# Nanobody variants against an alphaproteobacterial methylated-DNA--protein-cysteine methyltransferase

Target methyltransferase: MPQLSLHSPLGPITLSEEEGKIISLDWGWGRDQTETPLLCQAREWLDNWFDDPLAVGAFPFQLDPYGTAYQKKIWAALQEIPVGETTTYGELAKKIGGSPQSVGQAVGRNPIPILIPCHRVVGASSLGGYSGDGGVDDKAWLLRLEGAKFPYHT

Starting nanobody: EVQLVESGGRLVRTGGSLRLSCAASGFTFSGYAMGWFRQAPGKEREVVAAISRSGNATWHADSVKGRFTISRDNAKNTVYLQMNSLKPEDTAVYYCAAGRLRRLITGGGDYWGQGTQVTVSS

The two are predicted to dock like this:
């Protein structure tokens, strides 16, 4: 399974592909490095995205995250949230037909953070959680980079 | 012609504060991320802090987190470094640089200033 790592403002990240689709984005530098055409192009897109998320278009390559049907439904809905905008766990639960708790669990299991923008889902009065290495600080950083307004937290 | 001119470096005592400025000209300032680097005698140049094009997102090296703050004013084409709780190990020539954010945090840059000396005494 090919993978390729890149440096980012949030530390090293590693992309993995399977059958011409991105299947994961993991925090940290991977042991193996394979410069497939897809992984090289995805790395360049992320470099441009970290430089200015508003200047790039939608991610142009296919994502194929492993998960349950419920998880995939939620992750698809996350991909509809534009750069610089947020939704709440409750609003997402209303849209999908679940509870804020079950939605939060699915959001937290996102295997392709950033590209599936789970950082854009917040609580009504707080940021909520984030599964990146820097936790809530990484979430806040991503939202600030995007110019998003979000609930204050400490 | 591209110019980055640092100012504000001086001698300060341990625990003191200092603000560096870097004035930019000859390029579209708001199109670039900005960074501060430092080089102490006998050491390699290291990135200290970086800031996105808009100023919305910042990055700081672990050695300076909580003490140093990068900021920018795109209307004045200027990037700043506020340095608090200074230590003797912060003594270095400080350089500003312009480039892409990812390249700055890995030690690169497209344009560089000449540097300003900061000396922190015991």
């Amino acid at each position: 399974m090919p993978q390729l790592s890149l440096h980012s403002p949030l530390g090293p990240i590693t992309l993995s592909e399977e059958e011409g689709k991105i299947i994961s984005l993991d925090w940290g530098w991977g042991r193996d490095q394979t410069e497939t055409p897809l992984l090289c192009q995805a790395r360049e897109w992320l470099d441009n995205w970290f430089d200015d998320p508003l200047a790039v278009g939608a991610f142009p390559f296919q994502l194929d995250p492993y998960g349950t049907a419920y998880q995939k439904k939620i992750w698809a809905a996350l991909q509809e949230i534009p750069v610089g905008e947020t939704t709440t766990y409750g609003e997402l639960a209303k849209k999908i037909g679940g509870s804020p708790q079950s939605v939060g669990q699915a959001v937290g299991r996102n295997p392709i953070p950033i590209l599936i923008p789970c950082h854009r889902v917040v609580g009504a009065s707080s940021l909520g959680g984030y599964s990146g290495d820097g936790g809530v600080d990484d979430k806040a950083w991503l939202l600030r980079l995007e110019g998003a307004k979000f609930p204050y937290h400490t | 012609e591209v110019q980055l001119v640092e100012s504000g470096g001086r001698l300060v005592r341990t625990g003191g504060s200092l603000r560096l400025s870097c004035a930019a000209s000859g390029f579209t300032f708001s199109g670039y991320a900005m960074g501060w680097f430092r080089q102490a005698p006998g050491k390699e140049r290291e990135v200290v802090a970086a800031i996105s094009r808009s100023g919305n997102a910042t990055w700081h090296a672990d050695s300076v987190k909580g003490r140093f703050t990068i900021s920018r004013d795109n209307a004045k084409n200027t990037v700043y470094l506020q340095m608090n709780s200074l230590k003797p190990e912060d003594t270095a020539v400080y350089y500003c640089a312009a480039g892409r954010l990812r390249r700055l945090i890995t030690g690169g840059g497209d344009y560089w200033g000449q540097g300003t000396q900061v000396t922190v005494s015991s």

The site comprised three parts of the target: H7 and P9, on a strand and the following loop; an acidic helical stretch carrying D47, N48 and D51, with D52 just beyond it; and a helix carrying W141, R144 and L145. The nanobody's CDR3 lay mainly against the first two, while CDR2 reached from the acidic stretch to the W141 helix.

All structures and binding outcomes here were computed, and none was measured. Numbering is sequential along each chain, with no antibody scheme applied. Target residues are labelled as such below, and all others belong to the nanobody. Each mutant was made from and compared with the current lead, initially the starting nanobody.

Mutant 1. T was replaced by Y at position 106 in CDR3, where the threonine had rested against target H7. The replacement was predicted to be neutral and was not kept. The tyrosine contacted target H7 and S8, hydrogen bonding to the former and to the backbone of the latter, while W59 lost contact with target P9. The gains and the loss may have cancelled out.

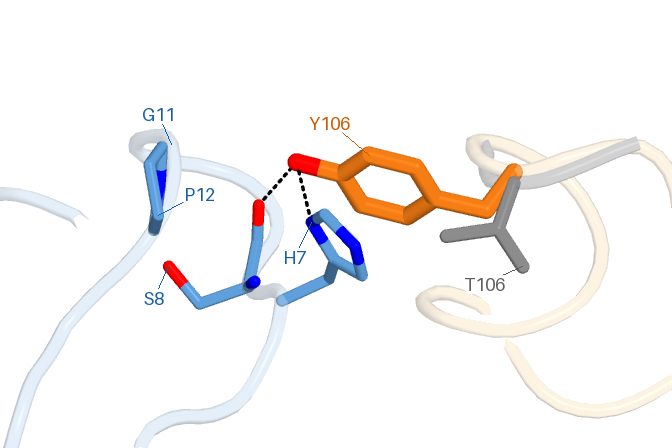
T to Y at position 106 near target H7, S8, G11 and P12, with the old side chain in gray, the new one in orange and target residues in blue. Only one of the repeated predictions is pictured each time, with dashes for its possible hydrogen bonds; the text counts only contacts that most of the models share.

Mutant 2. A to V at position 57 in CDR2 was combined with R to H at position 102 in CDR3. A57 had sat against target W141 and L145, and R102 had touched target H7 and formed a salt bridge with target D47. Predicted affinity fell, and both replacements were dropped. The mutant could not be placed reliably on the target. Crowding by the branched valine or loss of the arginine's charge could have contributed, but the two were not separated.

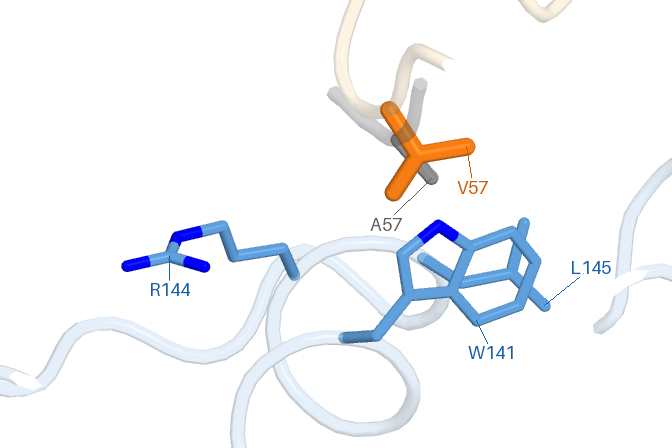
A to V at position 57, with target W141, R144 and L145.

Mutant 3. S was replaced by T at position 52 in CDR2, where the serine had only grazed target L145. The modelled interface improved greatly, and this mutant became the current lead. T52 packed against target L145, as N56 now did too. R100 gained contact with target D47 and exchanged packing for a salt bridge at target D51, while L101 lost contact with target W141. Threonine's extra methyl group probably filled a small gap beside the target leucine while preserving the hydroxyl.

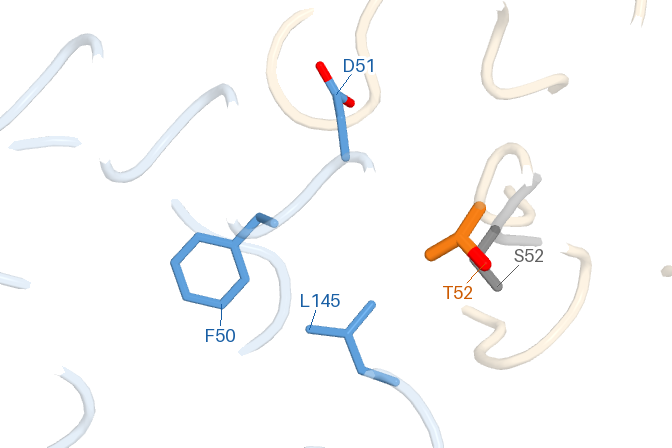
S to T at position 52, with target F50, D51 and L145.

Mutant 4. I was replaced by V at position 105 in CDR3, where the isoleucine had lain across target S8 and P9. Predicted affinity was much lower, so I105 stayed. The valine scarcely reached either residue, although L101 regained contact with target W141. Valine is one carbon smaller, and that carbon was apparently needed to reach the target loop.

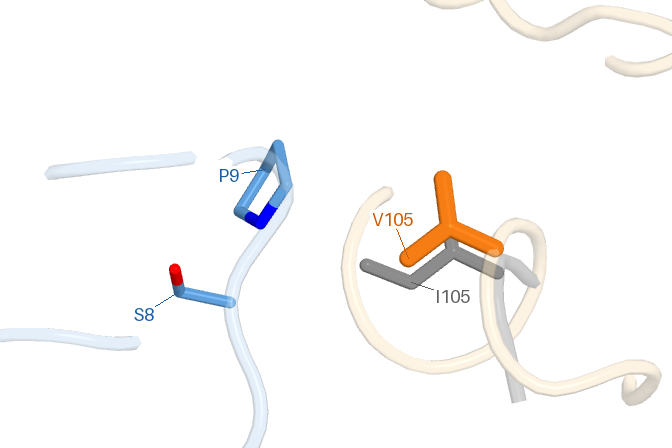
I to V at position 105, beside target S8 and P9.

Mutant 5. R to K at position 53 was paired with N to T at position 56, both in CDR2. R53 had contacted target D51 and D52, and N56 had touched target L145. The pair was predicted to be deleterious and was set aside. K53 formed salt bridges with both aspartates, and T56 hydrogen bonded to the backbone of target R144 in place of the leucine contact. L101 regained target W141, but R100 lost target D47 and traded its salt bridge with target D51 for simple packing. The new polar bonds seemingly did not repay these losses, though neither replacement could be blamed alone.

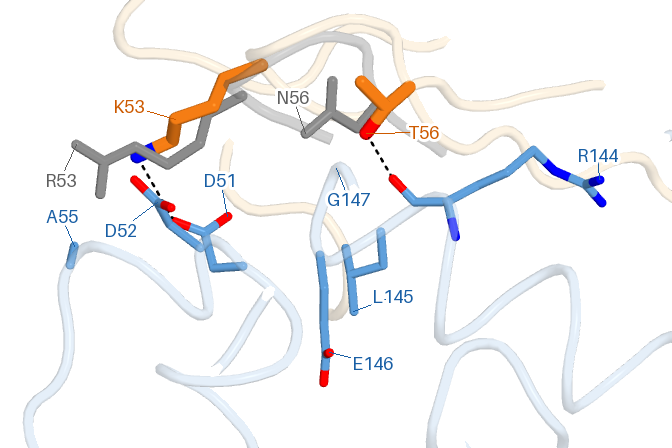
R to K at position 53 and N to T at position 56, with target residues including D51, D52, R144 and L145.

Mutant 6. L to I at position 101 came with R to Y at position 102. L101 had touched target P9 and made a backbone hydrogen bond to target D51, while R102 had contacted target H7 and paired with the charge of target D47. Predicted affinity rose, and both replacements entered the current lead. I101 kept the leucine's contacts and added packing against target F50 and D51. Y102 lay against target D47 alone, without a salt bridge, and R100 lost contact with that residue. A closer fit of isoleucine may have outweighed the lost charge pair, but the gain could be assigned only to the two replacements together.

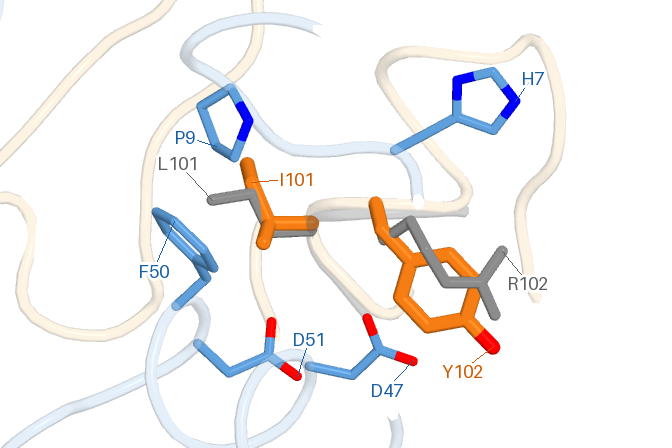
L to I at position 101 and R to Y at position 102, with target H7, P9, D47, F50 and D51.

Mutant 7. R was replaced by N at position 100 in CDR3. The arginine had formed salt bridges with target E44 and D51 and a hydrogen bond with target N48. The replacement was predicted to be severely damaging, and R100 was retained. No dependable model of the complex emerged. Asparagine can hydrogen bond, but it presumably lacked the reach and positive charge that suited this acidic helix.

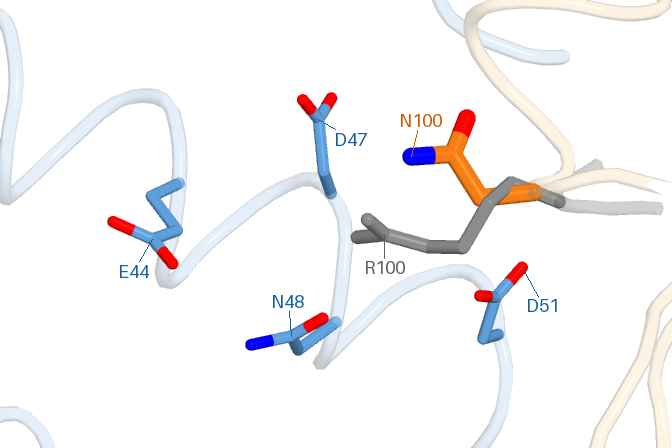
R to N at position 100, with target E44, D47, N48 and D51.

Mutant 8. R was replaced by D at position 100, again removing the side chain that had engaged target E44, N48 and D51. Predicted affinity fell steeply, and the current lead stood. The binding geometry was too uncertain to assign contacts. A short, negative side chain would be expected both to forfeit the salt bridges and to repel the target's carboxylates.

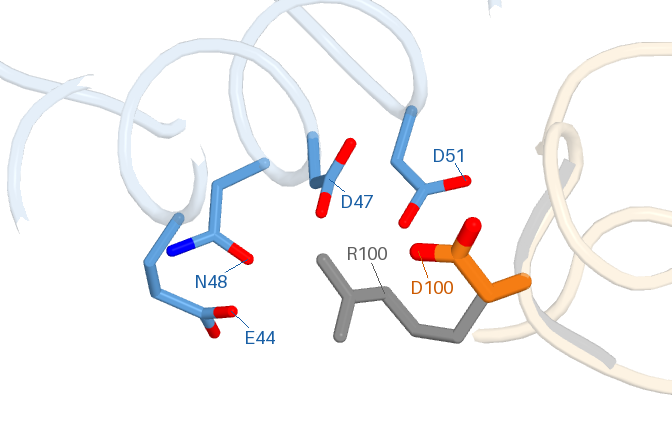
R to D at position 100, laid onto the earlier design's pose, with target E44, D47, N48 and D51.

Mutant 9. N was replaced by H at position 56, where the asparagine had leaned on target L145. Predicted affinity was far lower, and the mutant was discarded. With no trustworthy placement of the nanobody, contacts could not explain the result. One possibility was that the imidazole ring fitted poorly at the end of the target helix.

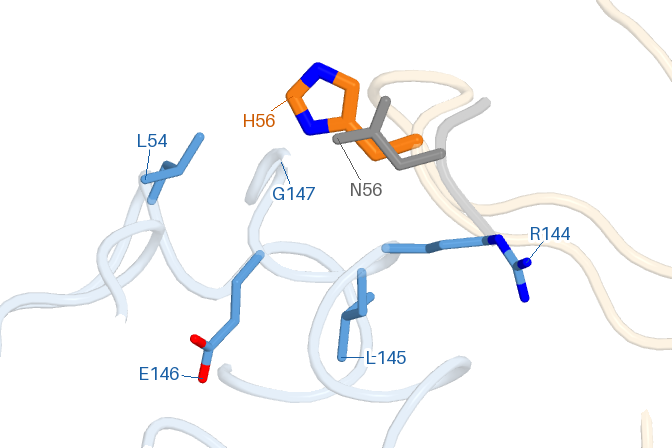
N to H at position 56, with target L54, R144, L145, E146 and G147.

Mutant 10. I to F at position 101 was combined with Y to D at position 102. I101 had nestled among target P9, F50 and D51, and Y102 had covered target D47. The combination was predicted to be strongly deleterious and was not carried forward. Its bound arrangement remained unresolved. Phenylalanine may have been too bulky, and aspartate may have been repelled by target D47; either or both could have been responsible.

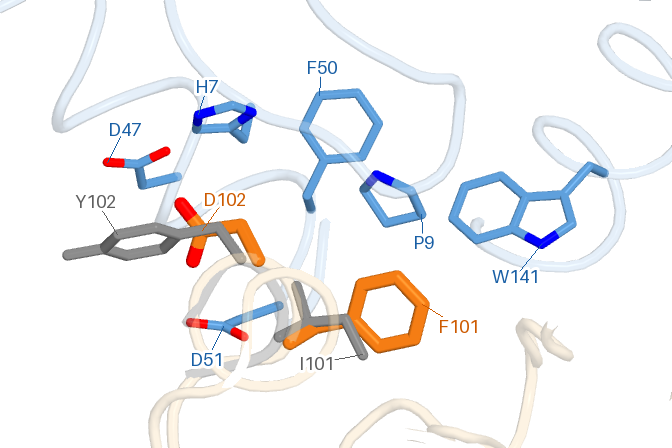
I to F at position 101 and Y to D at position 102, laid onto the earlier design's pose, with target residues including P9, D47, F50 and D51.

Mutant 11. I was replaced by K at position 101, where the isoleucine had contacted target P9, F50 and D51. Predicted affinity fell sharply, so I101 remained. The model gave no reliable contacts. Although target D51 offered an opposite charge nearby, the proline and phenylalanine probably made this spot too hydrophobic for a charged amine.

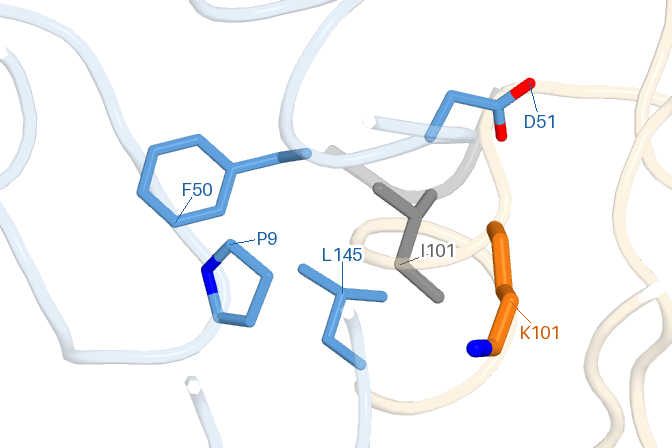
I to K at position 101, with target P9, F50, D51 and L145.

Mutant 12. T to N at position 58 in CDR2 accompanied R to L at position 100. T58 had made a backbone hydrogen bond to target W141, and R100 had bonded to target E44, N48 and D51. The modelled interface deteriorated badly, and neither replacement was kept. N58 preserved the backbone bond, but L100 only brushed target D51. R53 gained a salt bridge with that aspartate, while N56 lost target L145 and I101 lost target P9. Given mutants 7 and 8, removal of the arginine was the likelier cause, although position 58 was not tested alone.

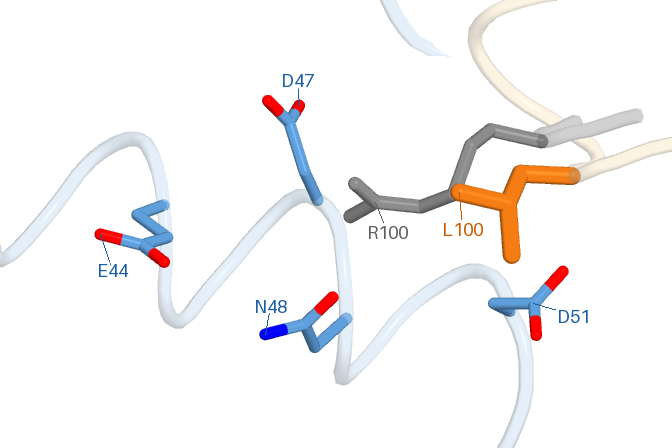
R to L at position 100, with target E44, D47, N48 and D51.

Mutant 13. A was replaced by M at position 57, whose methyl group had been tucked against target W141 and L145. This was predicted to be highly damaging, and A57 stayed. No convincing bound structure was obtained. Methionine suits such neighbours chemically, so size was the more plausible problem, an inference also consistent with the valine in mutant 2.

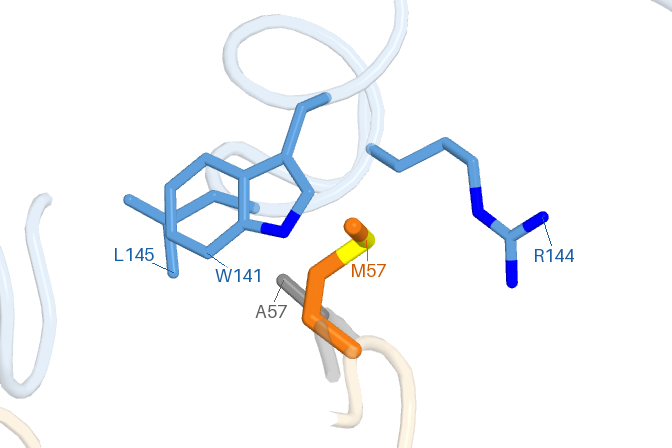
A to M at position 57, with target W141, R144 and L145.

Mutant 14. N was replaced by T at position 56, this time alone. The asparagine had packed against target L145. Predicted affinity was much lower, and the current lead was unchanged. T56 gave up that packing and hydrogen bonded to the backbone of target R144 and L145, while R100 added packing against target D51. Hydrogen bonds that merely replace bonds to water often gain little, and asparagine's shape may have fitted better. The result suggested that T56 had also contributed to the decline in mutant 5.

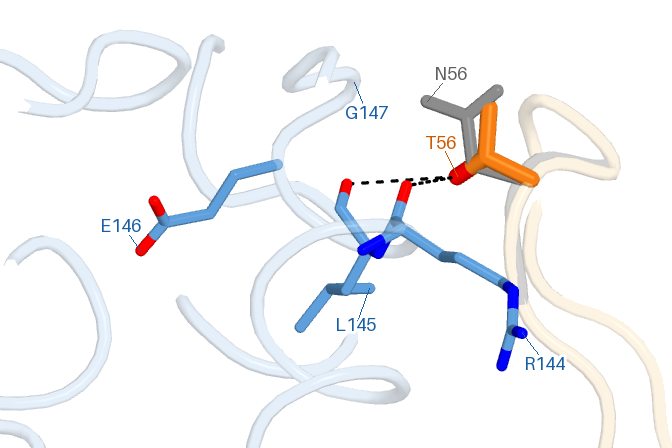
N to T at position 56, with target R144, L145, E146 and G147.

Mutant 15. A was replaced by R at position 33 in CDR1, where the alanine had made only marginal contact with target D51. The replacement was predicted to be very deleterious and was dropped. The complex could not be modelled with confidence. Despite its complementary charge, arginine may have found no room beside an aspartate already surrounded by R53, R100 and I101.

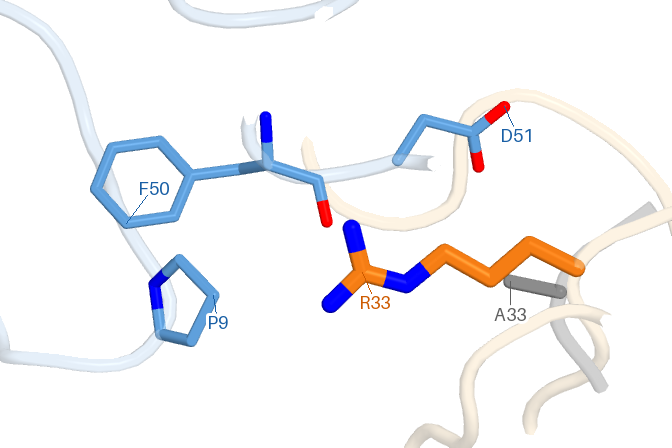
A to R at position 33, with target P9, F50 and D51.

Mutant 16. R was replaced by L at position 53. The arginine had lain against target D51 and D52 and formed a salt bridge with the latter. The replacement was predicted to be beneficial, and this mutant became the current lead. L53 touched both aspartates without the salt bridge, so the contacts alone did not explain the gain. An exposed charge pair may have been worth little, and leucine may have provided similar packing with less flexibility to lose.

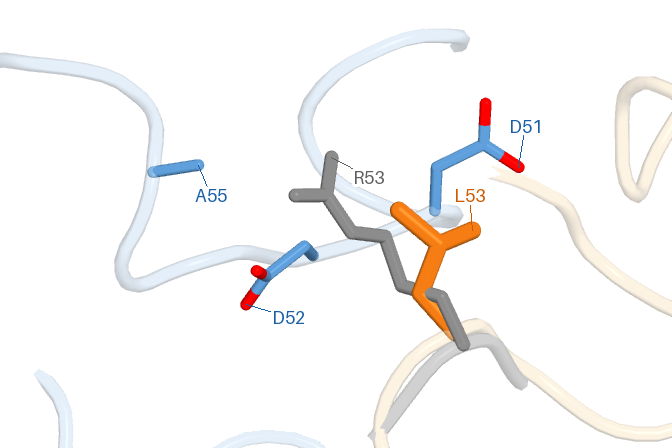
R to L at position 53, with target D51, D52 and A55.

Mutant 17. L was replaced by P at position 53, where the leucine had contacted target D51 and D52. Proline was predicted to be tolerated, with no clear advantage, so L53 stayed. P53 touched only target D51, and R100 lost its salt bridge to that residue. Why these losses cost so little was unclear, though proline's stiffening of the loop could have compensated.

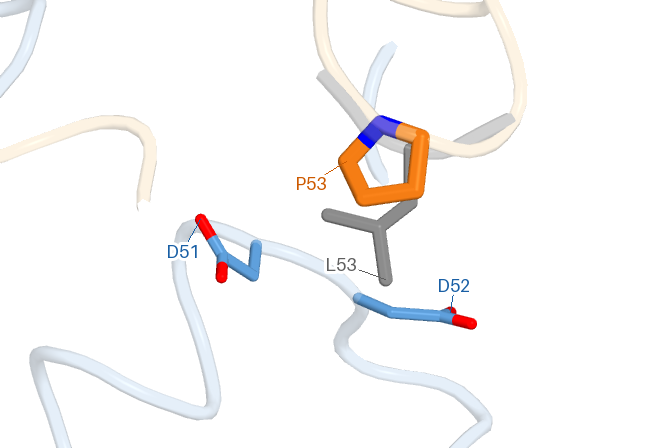
L to P at position 53, beside target D51 and D52.

Mutant 18. R was replaced by N at position 100, now in the design carrying L53. Here the arginine had hydrogen bonded to target N48 and formed a salt bridge with target D51. The modelled interface deteriorated greatly, and R100 was kept. N100 touched and hydrogen bonded to target D51 but no longer engaged target N48, and L53 lost contact with target D51. A neutral hydrogen bond appeared to be a poor substitute for arginine's charge and length.

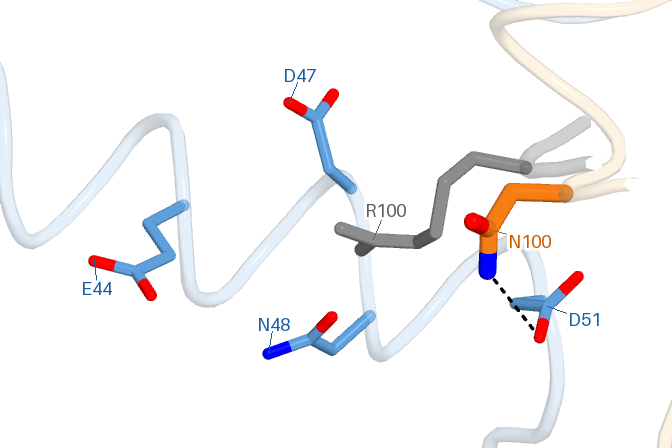
R to N at position 100, shown among target E44, D47, N48 and D51.

The best design overall was mutant 16, which carried S to T at position 52, R to L at position 53, L to I at position 101 and R to Y at position 102. Its interface was modelled with confidence, and its predicted affinity was far higher than that of the starting nanobody.

Final nanobody: EVQLVESGGRLVRTGGSLRLSCAASGFTFSGYAMGWFRQAPGKEREVVAAITLSGNATWHADSVKGRFTISRDNAKNTVYLQMNSLKPEDTAVYYCAAGRIYRLITGGGDYWGQGTQVTVSS

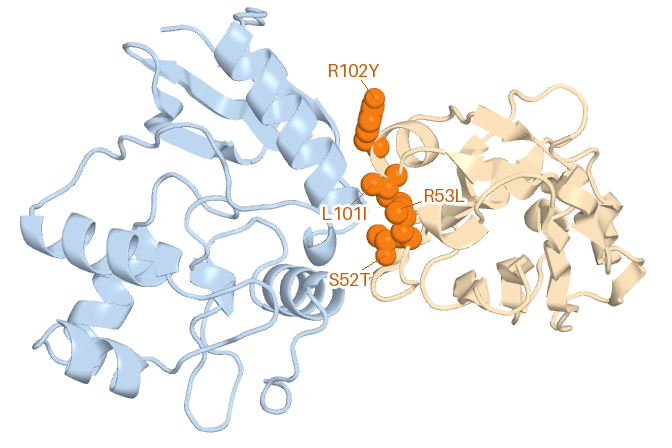
The whole final complex, with the target in pale blue, the nanobody in pale orange and the side chains that differ from the start as orange spheres.

In CDR3, the predictions favored a long, positive side chain at position 100, facing target N48 and D51. Every mutant lacking that arginine fared far worse. They also favored aliphatic packing around target P9, with I101 reaching target F50 and I105 covering target S8. Lysine at 101 and the smaller valine at 105 were strongly disfavored. I101 with Y102 was the preferred pair, and F101 with D102 was one to avoid.

In CDR2, the predictions favored compact residues fitted closely around target W141 and L145: threonine over serine at 52, asparagine over histidine or threonine at 56, and a small alanine at 57. Position 53 needed no positive charge despite its acidic neighbours, with leucine and proline performing similarly. The backbone bond from T58 to target W141, W59 against target P9 and T106 against target H7 completed the modelled interface. Overall, the predictions argued against added bulk at 57, arginine at 33, and giving up close packing for extra polar bonds.